# Nanobody variants against the HPr-like protein Crh

Target, the HPr-like protein Crh from Bacillaceae: MLIKRMKVQLSGGLLARHTALFVREACSFQSDIFLSKDGKCVNGKSIMKVMALAVKKGDEITLLTNGADEHVAARTLEEFLLTKHR

Starting nanobody, numbered sequentially along its chain: QVQLQESGGGLVQAGGSLRLSCTTSGFTSGPTLDSWFRQAPGEEREFVGAITSSGDYIDYADSVKGRFTISRDNAKNTFYLQMNSLKTEDTAVYYCAKVVLRGYGAGGSADNYWGQGTQVTVSS

Here is the predicted structure of the unmutated complex.
């Protein structure tokens, strides 16, 4: 299991369209993906759960990946969250 | 049924040390993330640090790095926060939290549990 804590740099955070893009990317991995904000952890492959976190630019979040491709998943999804423009 | 109970809070002078404990009743299996958070009056809740159930991954907030240490004792179902070189800015209610990870893929779940909080007061 890999854990990455980061400050979100994505413009607009994970609201609306960015949630759909993030979840699509997360679903491409075999690993389980979890996203945590302020101690609330949710399934990162669920659009409804990720949207409910209301992740905004500047928020501290934790990404958890667990599975065969956990390293690629963590790297890819961290890069998504640290990229200013999408 | 999982419940968390904090202990070890109290009053301490600046420069002193305190060790907080978080004990889990009701056993769980599978990967967990065990965390400490704190909240001062009028402030938002702040991440302090986290440790995985394996102990392989430990992370700290920048404000506490080098002063605080998270550890665990699996035989006692307990994880700890050792706080050294305490500052008045560390005054807060400290909460322990546990996330239990279950299942795989889109059907996977995360069960979130919180303690009731313990007061830490650092006097100058």
């Amino acid at each position: 299991m890999l854990i990455k804590r980061m400050k979100v740099q994505l413009s607009g955070g994970l609201l609306a369209r960015h949630t759909a893009l993030f979840v699509r990317e997360a679903c491409s991995f075999q690993s389980d993906i979890f996203l945590s904000k302020d101690g609330k952890c949710v399934n990162g492959k669920s659009i409804m759960k990720v949207m409910a976190l209301a992740v905004k630019k500047g928020d501290e979040i934790t990404l958890l990946t667990n599975g065969a491709d956990e390293h690629v998943a963590a790297r890819t999804l961290e890069e998504f969250l640290l990229t200013k423009h999408r | 049924q999982v419940q968390l109970q904090e202990s070890g809070g109290g009053l301490v002078q600046a420069g002193g040390s305190l060790r907080l404990s978080c004990t889990t009743s009701g056993f769980t299996s599978g990967p967990t993330l065990d965390s400490w958070f704190r909240q001062a009056p009028g402030e938002e809740r702040e991440f302090v640090g986290a440790i995985t159930s394996s102990g392989d991954y430990i992370d700290y907030a920048d404000s506490v790095k080098g002063r605080f240490t998270i550890s665990r004792d699996n035989a006692k179902n307990t994880f700890y926060l050792q706080m050294n070189s305490l500052k008045t800015e560390d005054t807060a209610v400290y909460y322990c939290a546990k996330v239990v990870l279950r299942g795989y893929g889109a059907g996977g779940s995360a069960d979130n549990y919180w303690g009731q909080g313990t007061q830490v007061t650092v006097s100058s």

All structures and binding effects described here are predicted by computation, and none has been measured experimentally.

## The CDR3 loop

The first candidate, A106G, is predicted to boost binding. In the binder's CDR3, the backbone of Ala106 hydrogen-bonds to target Asn43, whereas that of Gly106 bonds to target Lys45. Nearby, binder Tyr104 and Gly105 lose their contacts with target Asp32. The contacts alone show no obvious gain, but glycine can adopt backbone angles that alanine disfavors, which may let the loop settle with less strain. This candidate becomes the baseline.

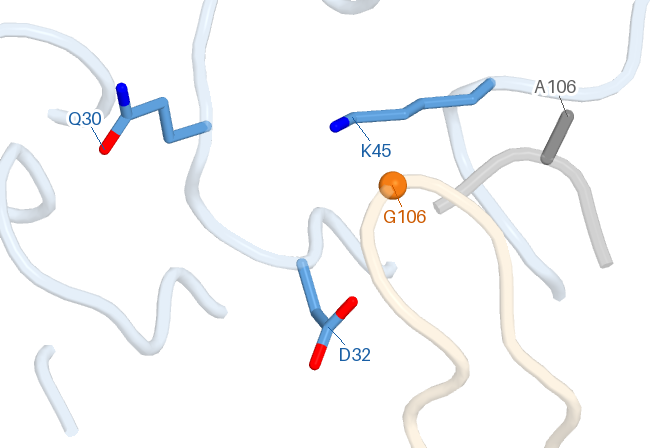
A106G near target Gln30, Asp32 and Lys45, with the old binder laid onto the new pose (old side chain gray, new residue orange, target residues blue). Only one of the repeated predictions is pictured each time, with dashes for its possible hydrogen bonds; a bond that most other predictions lack is treated as absent in the text.

With L101F+S109D, predicted affinity increases again. Binder Leu101 rests against target Met1 and Phe34; the larger Phe101 keeps both and also reaches target Cys41 and Leu64. Binder Ser109 only grazes target Phe34, while Asp109 forms a salt bridge with target Lys49. Binder Thr52 loses contact with target Ile3. Fuller coverage of a hydrophobic patch and a new charge pair could each help, and their contributions cannot be separated. Both mutations join the baseline.

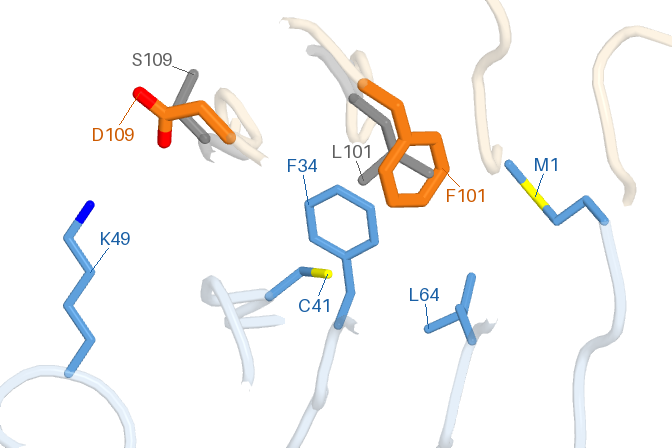
L101F+S109D with target Met1, Phe34, Cys41, Lys49 and Leu64.

## Around target Ile3, Arg5 and Asp32

D59E is predicted to diminish binding sharply. Asp59, in the binder's CDR2, makes a salt bridge with Arg5 on a target strand. Glu59 lies against that arginine without bridging to it, and the backbone of binder Tyr60 loses its hydrogen bond to the same residue, although binder Thr52 regains target Ile3. Since the charge is unchanged, the extra methylene probably puts the carboxylate in the wrong place. The baseline keeps Asp59.

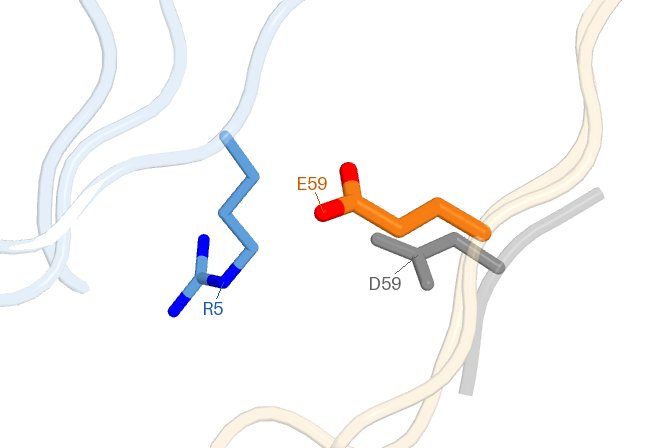
D59E beside target Arg5.

The modelled interface deteriorates with G106D. In the baseline, the backbone of binder Gly106 hydrogen-bonds to target Asp32, but Asp106 holds no consistent contact with the target. Restricting the backbone and placing one acid near another are both plausible causes. The mutation is dropped.

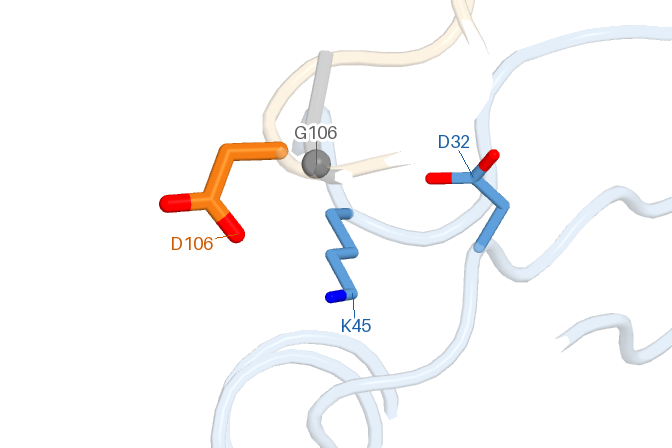
G106D with target Asp32 and Lys45.

Y57W, in CDR2, is predicted to destabilize the complex. Binder Tyr57 leans on target Ile3, and Trp57 does the same while also hydrogen-bonding to that residue's backbone. The contacts do not explain the decline, a reminder that an added hydrogen bond need not be a net gain. Tyr57 stays.

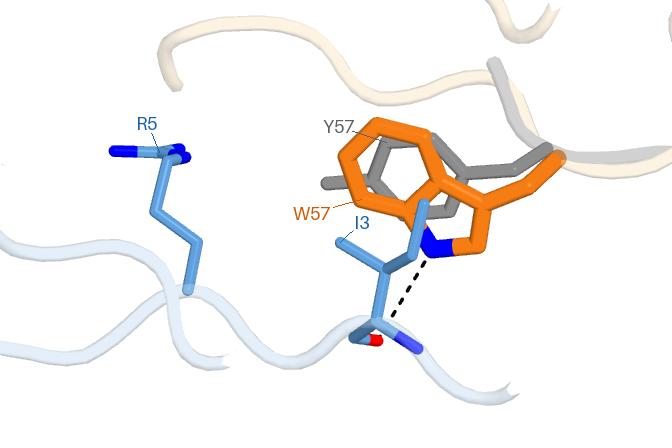
Y57W next to target Ile3 and Arg5.

## The CDR3 base and the charged contacts

Predicted affinity decreases with V99I. Binder Val99, at the start of CDR3, sits against target Cys41, and Ile99 keeps that contact without finding another. The contacts offer no explanation, though the site may be too snug for an extra carbon. The baseline retains valine.

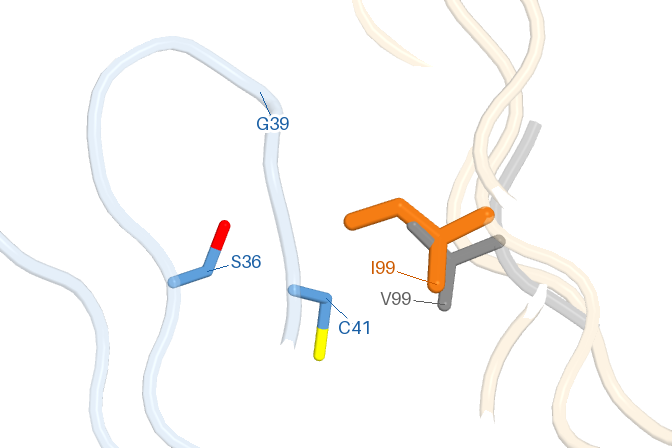
V99I among target Ser36, Gly39 and Cys41.

D59K+D109Q is predicted to be severely damaging. The baseline pairs binder Asp59 with target Arg5 and binder Asp109 with target Lys49. This candidate cannot be placed reliably on the target, so its contacts are unknown. Chemically, lysine would set a positive charge against the arginine, and glutamine has no charge to offer the target lysine. Either change could contribute, and neither is kept.

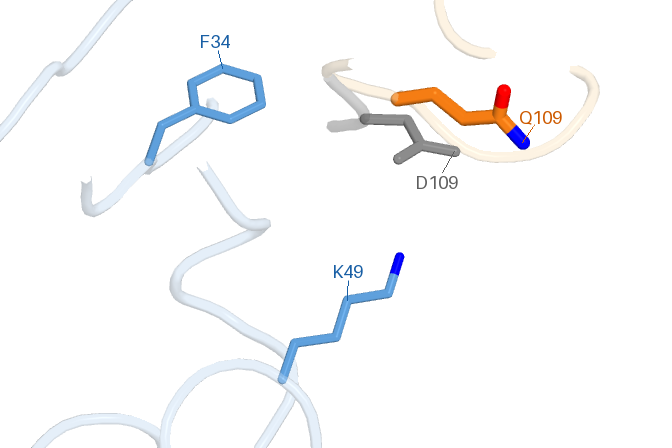
D109Q near target Phe34 and Lys49, with the variant laid onto the earlier design's pose.

## CDR3 along the target strands

G105A is predicted to be tolerated, with essentially no change in binding. Binder Gly105 makes a backbone hydrogen bond to target Asp32. Ala105 has no lasting target contact, but the backbone of binder Gly108 picks up a bond to the same aspartate. The loop appears to trade one interaction for a similar one, and the baseline is left as it is.

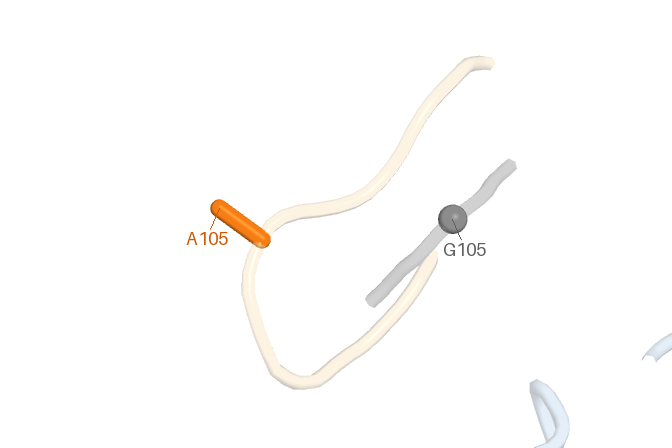
G105A, with the old binder laid onto the new pose and no target residue close enough to draw.

F101W is predicted to destabilize the complex greatly. Binder Phe101 nestles among target Met1, Phe34, Cys41 and Leu64, whereas the tryptophan candidate yields no trustworthy bound arrangement. The indole is probably too bulky for a space that accommodates leucine or phenylalanine. Phe101 remains.

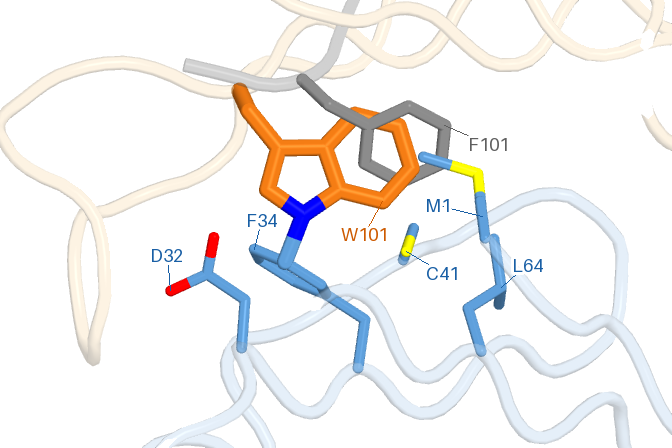
F101W with target Met1, Asp32, Phe34, Cys41 and Leu64.

With V99Y, predicted affinity decreases steeply. The compact binder Val99 touches target Cys41, and with tyrosine in its place the binder's position becomes too uncertain to assign contacts. Together with the milder decline for isoleucine, this suggests a size limit at the base of CDR3. The candidate is set aside.

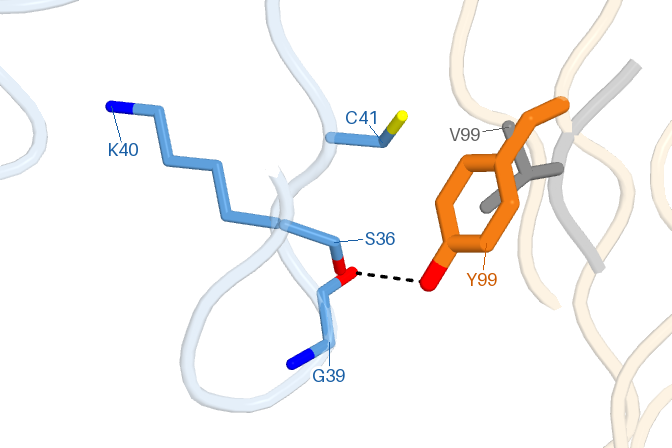
V99Y near target Ser36, Gly39, Lys40 and Cys41.

## CDR2 and the middle of CDR3

The modelled interface deteriorates badly with D59Y+Y104H. Binder Tyr59 lies against target Arg5 but cannot replace the salt bridge of Asp59, and binder Tyr60 loses its backbone hydrogen bond to that arginine. In CDR3, Tyr104 contacts target Met1 and Asn66, while His104 only brushes target Asp32. The losses at the arginine resemble those of D59E, although the histidine may share the blame. Neither mutation is carried forward.

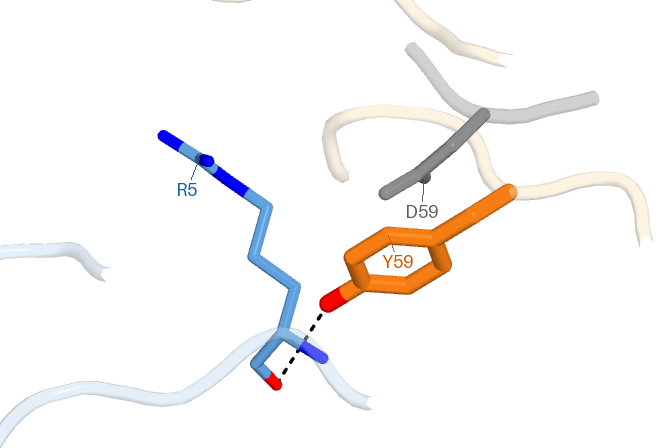
D59Y beside target Arg5.

D59N+Y104H is predicted to diminish binding too, though less severely. The neutral binder Asn59 hardly reaches target Arg5, and the bond from binder Tyr60 is again missing. Binder His104 now rests against target Asp32 and hydrogen-bonds to it through both backbone and side chain, while binder Gly106 loses its own bond there. Because this candidate and the previous one share Y104H, asparagine seems less disruptive than tyrosine at position 59, perhaps because it is close to aspartate in shape. The baseline stands.

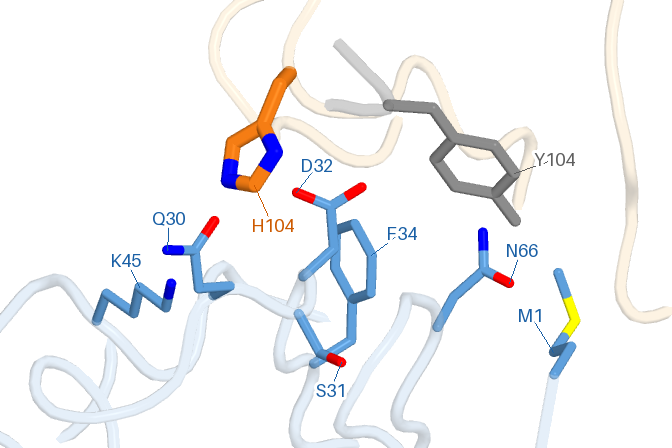
Y104H with surrounding target residues, including Met1, Asp32 and Asn66.

G103F is predicted to boost binding strongly. Binder Gly103 makes only glancing contact with target Asp32, whereas Phe103 spreads across target Met1, Asp32, Phe34, Leu64 and Asn66. The binder's backbone also gains hydrogen bonds: Tyr104 to target Asp32, and Gly106 to target Lys45 and the backbone of target Gln30. Binder Phe101 gives up target Met1, which the new ring covers. The phenylalanine probably buries exposed hydrophobic surface and anchors the loop where its backbone can meet polar partners. G103F joins A106G, L101F and S109D in the baseline.

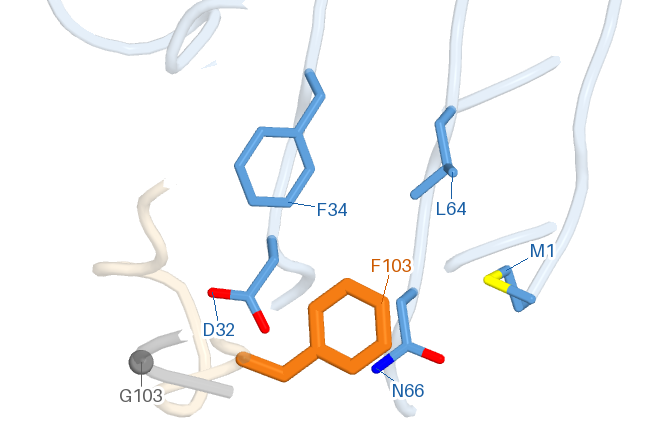
G103F with target Met1, Asp32, Phe34, Leu64 and Asn66.

## The CDR3 glycines and the hydrophobic patch

On the new baseline, G105A again leaves predicted affinity about level. Binder Gly105 hydrogen-bonds through its backbone to target Asp32, and Ala105 merely skims target Gln30 and Asp32. That bond seems dispensable, perhaps because neighboring loop residues hold the same aspartate. With nothing gained, Gly105 stays.

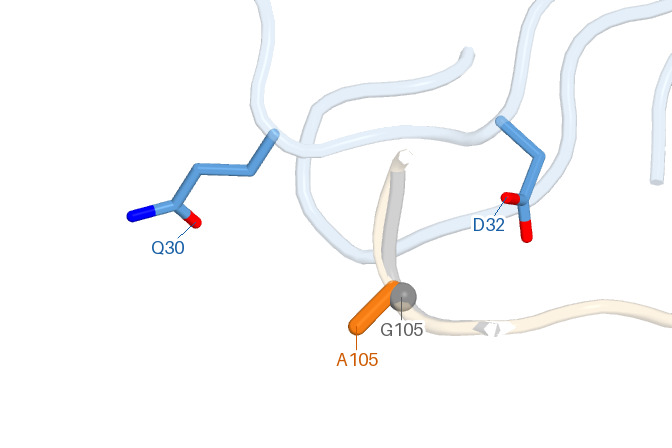
G105A near target Gln30 and Asp32.

G107D is predicted to be tolerated, without a clear benefit. Binder Asp107 keeps the backbone hydrogen bond that Gly107 makes to target Asp32. Its carboxylate presumably points away from the target's acid, which would explain why aspartate is accepted here but not at binder position 106. The mutation is not adopted.

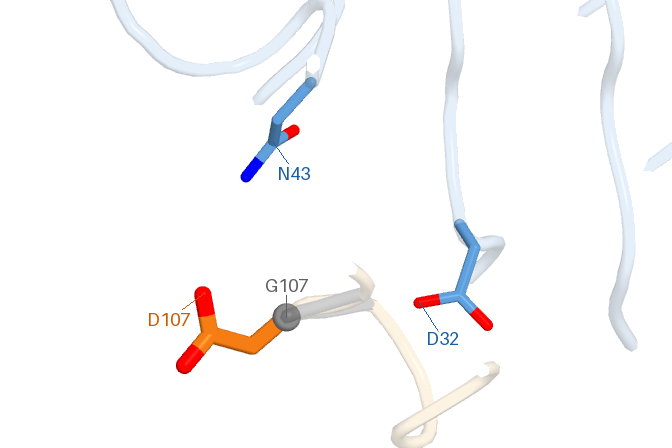
G107D with target Asp32 and Asn43.

F101T is predicted to be highly damaging. Binder Phe101 spans target Phe34, Cys41 and Leu64, of which Thr101 reaches only Phe34. The loss spreads, as binder Phe103 parts from target Leu64 and binder framework residue Trp114 from target Asp38. A small polar side chain likely leaves the hydrophobic patch underfilled and the neighboring ring unsupported. The baseline keeps Phe101.

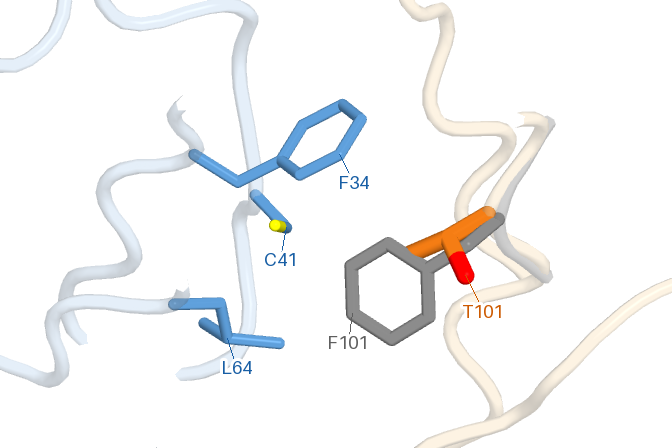
F101T facing target Phe34, Cys41 and Leu64.

V99I+G106A is predicted to destabilize the complex. Binder Ile99 touches target Cys41 just as valine does. Binder Ala106 retains the backbone hydrogen bond to target Asp32 but lacks those of Gly106 to target Gln30 and Lys45, and binder Gly108 loses its bond to target Asn43. Isoleucine at 99 and alanine at 106 each fare worse in earlier single comparisons, so both may contribute. Neither is kept.

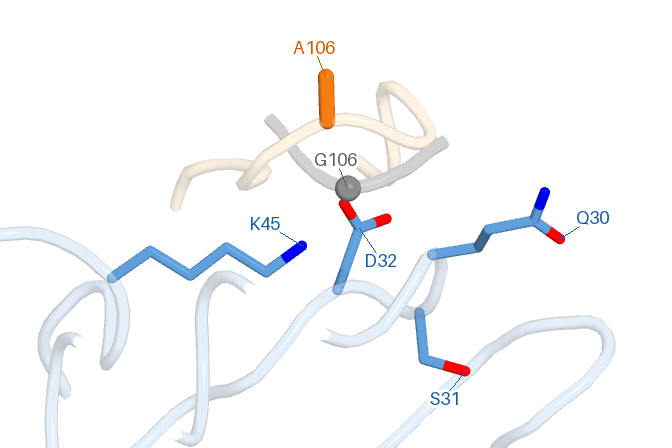
G106A with target Gln30, Ser31, Asp32 and Lys45.

Predicted affinity decreases with F101V. Like threonine, binder Val101 keeps target Phe34 and loses target Cys41 and Leu64, but here the rest of the interface holds and the penalty is smaller. Valine and threonine are similar in shape, so the difference suggests that nonpolar character matters at this site as well as size. The baseline is unchanged.

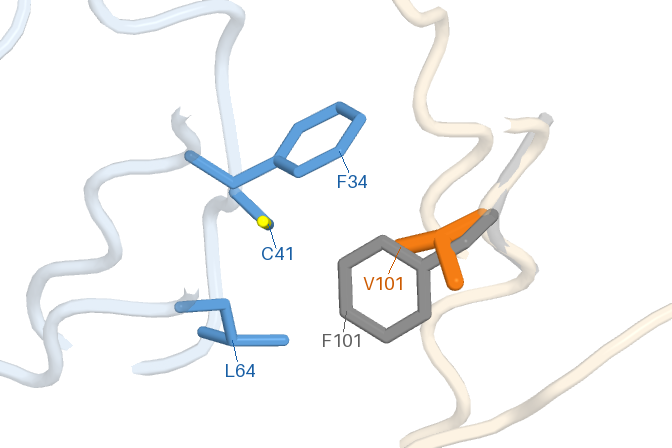
F101V facing target Phe34, Cys41 and Leu64.

## The whole interface

The best candidate overall carries L101F+G103F+A106G+S109D, and its modelled interface is confidently placed and greatly improved over that of the starting nanobody.

Its sequence: QVQLQESGGGLVQAGGSLRLSCTTSGFTSGPTLDSWFRQAPGEEREFVGAITSSGDYIDYADSVKGRFTISRDNAKNTFYLQMNSLKTEDTAVYYCAKVVFRFYGGGGDADNYWGQGTQVTVSS

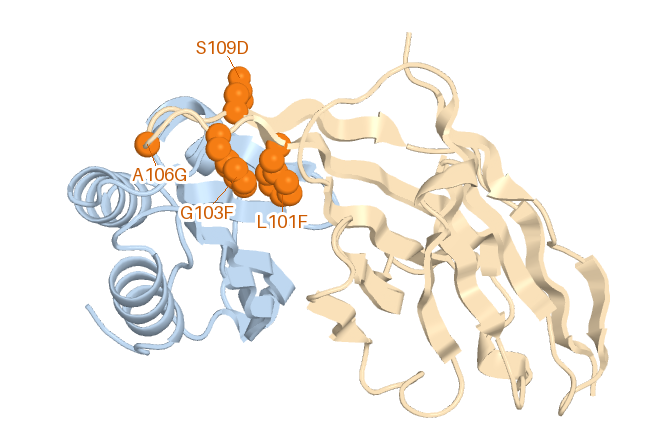
The final complex, with the target pale blue, the binder pale orange and the side chains that differ from the start shown as orange spheres.

The predictions favor a binder that covers the hydrophobic surface formed by target Met1, Phe34, Cys41 and Leu64 with phenylalanines at CDR3 positions 101 and 103. Binder Phe103 brings the clearest gain from a single mutation. At position 101, tryptophan appears too large, valine too small, and threonine both too small and too polar. Binder position 99 does best with a compact valine against target Cys41.

Beside this patch, the predictions favor a glycine-rich loop whose backbone bonds to target Gln30, Asp32, Asn43 and Lys45. Glycine is preferred at binder position 106, while 105 accepts alanine and 107 accepts aspartate. In CDR2, Asp59 offers the charge and length that suit target Arg5, and Tyr57 is preferred to tryptophan against target Ile3. Binder Asp109 pairs with target Lys49, though its effect is never tested alone. Binder Phe37, Phe47, Ala110, Asn112 and Trp114 add further contacts, but no candidate varies them.

The changes to avoid, by these predictions, are extra bulk at binder positions 99 and 101, a small residue at 101, a side chain at 106, and replacement of Asp59, even by glutamate.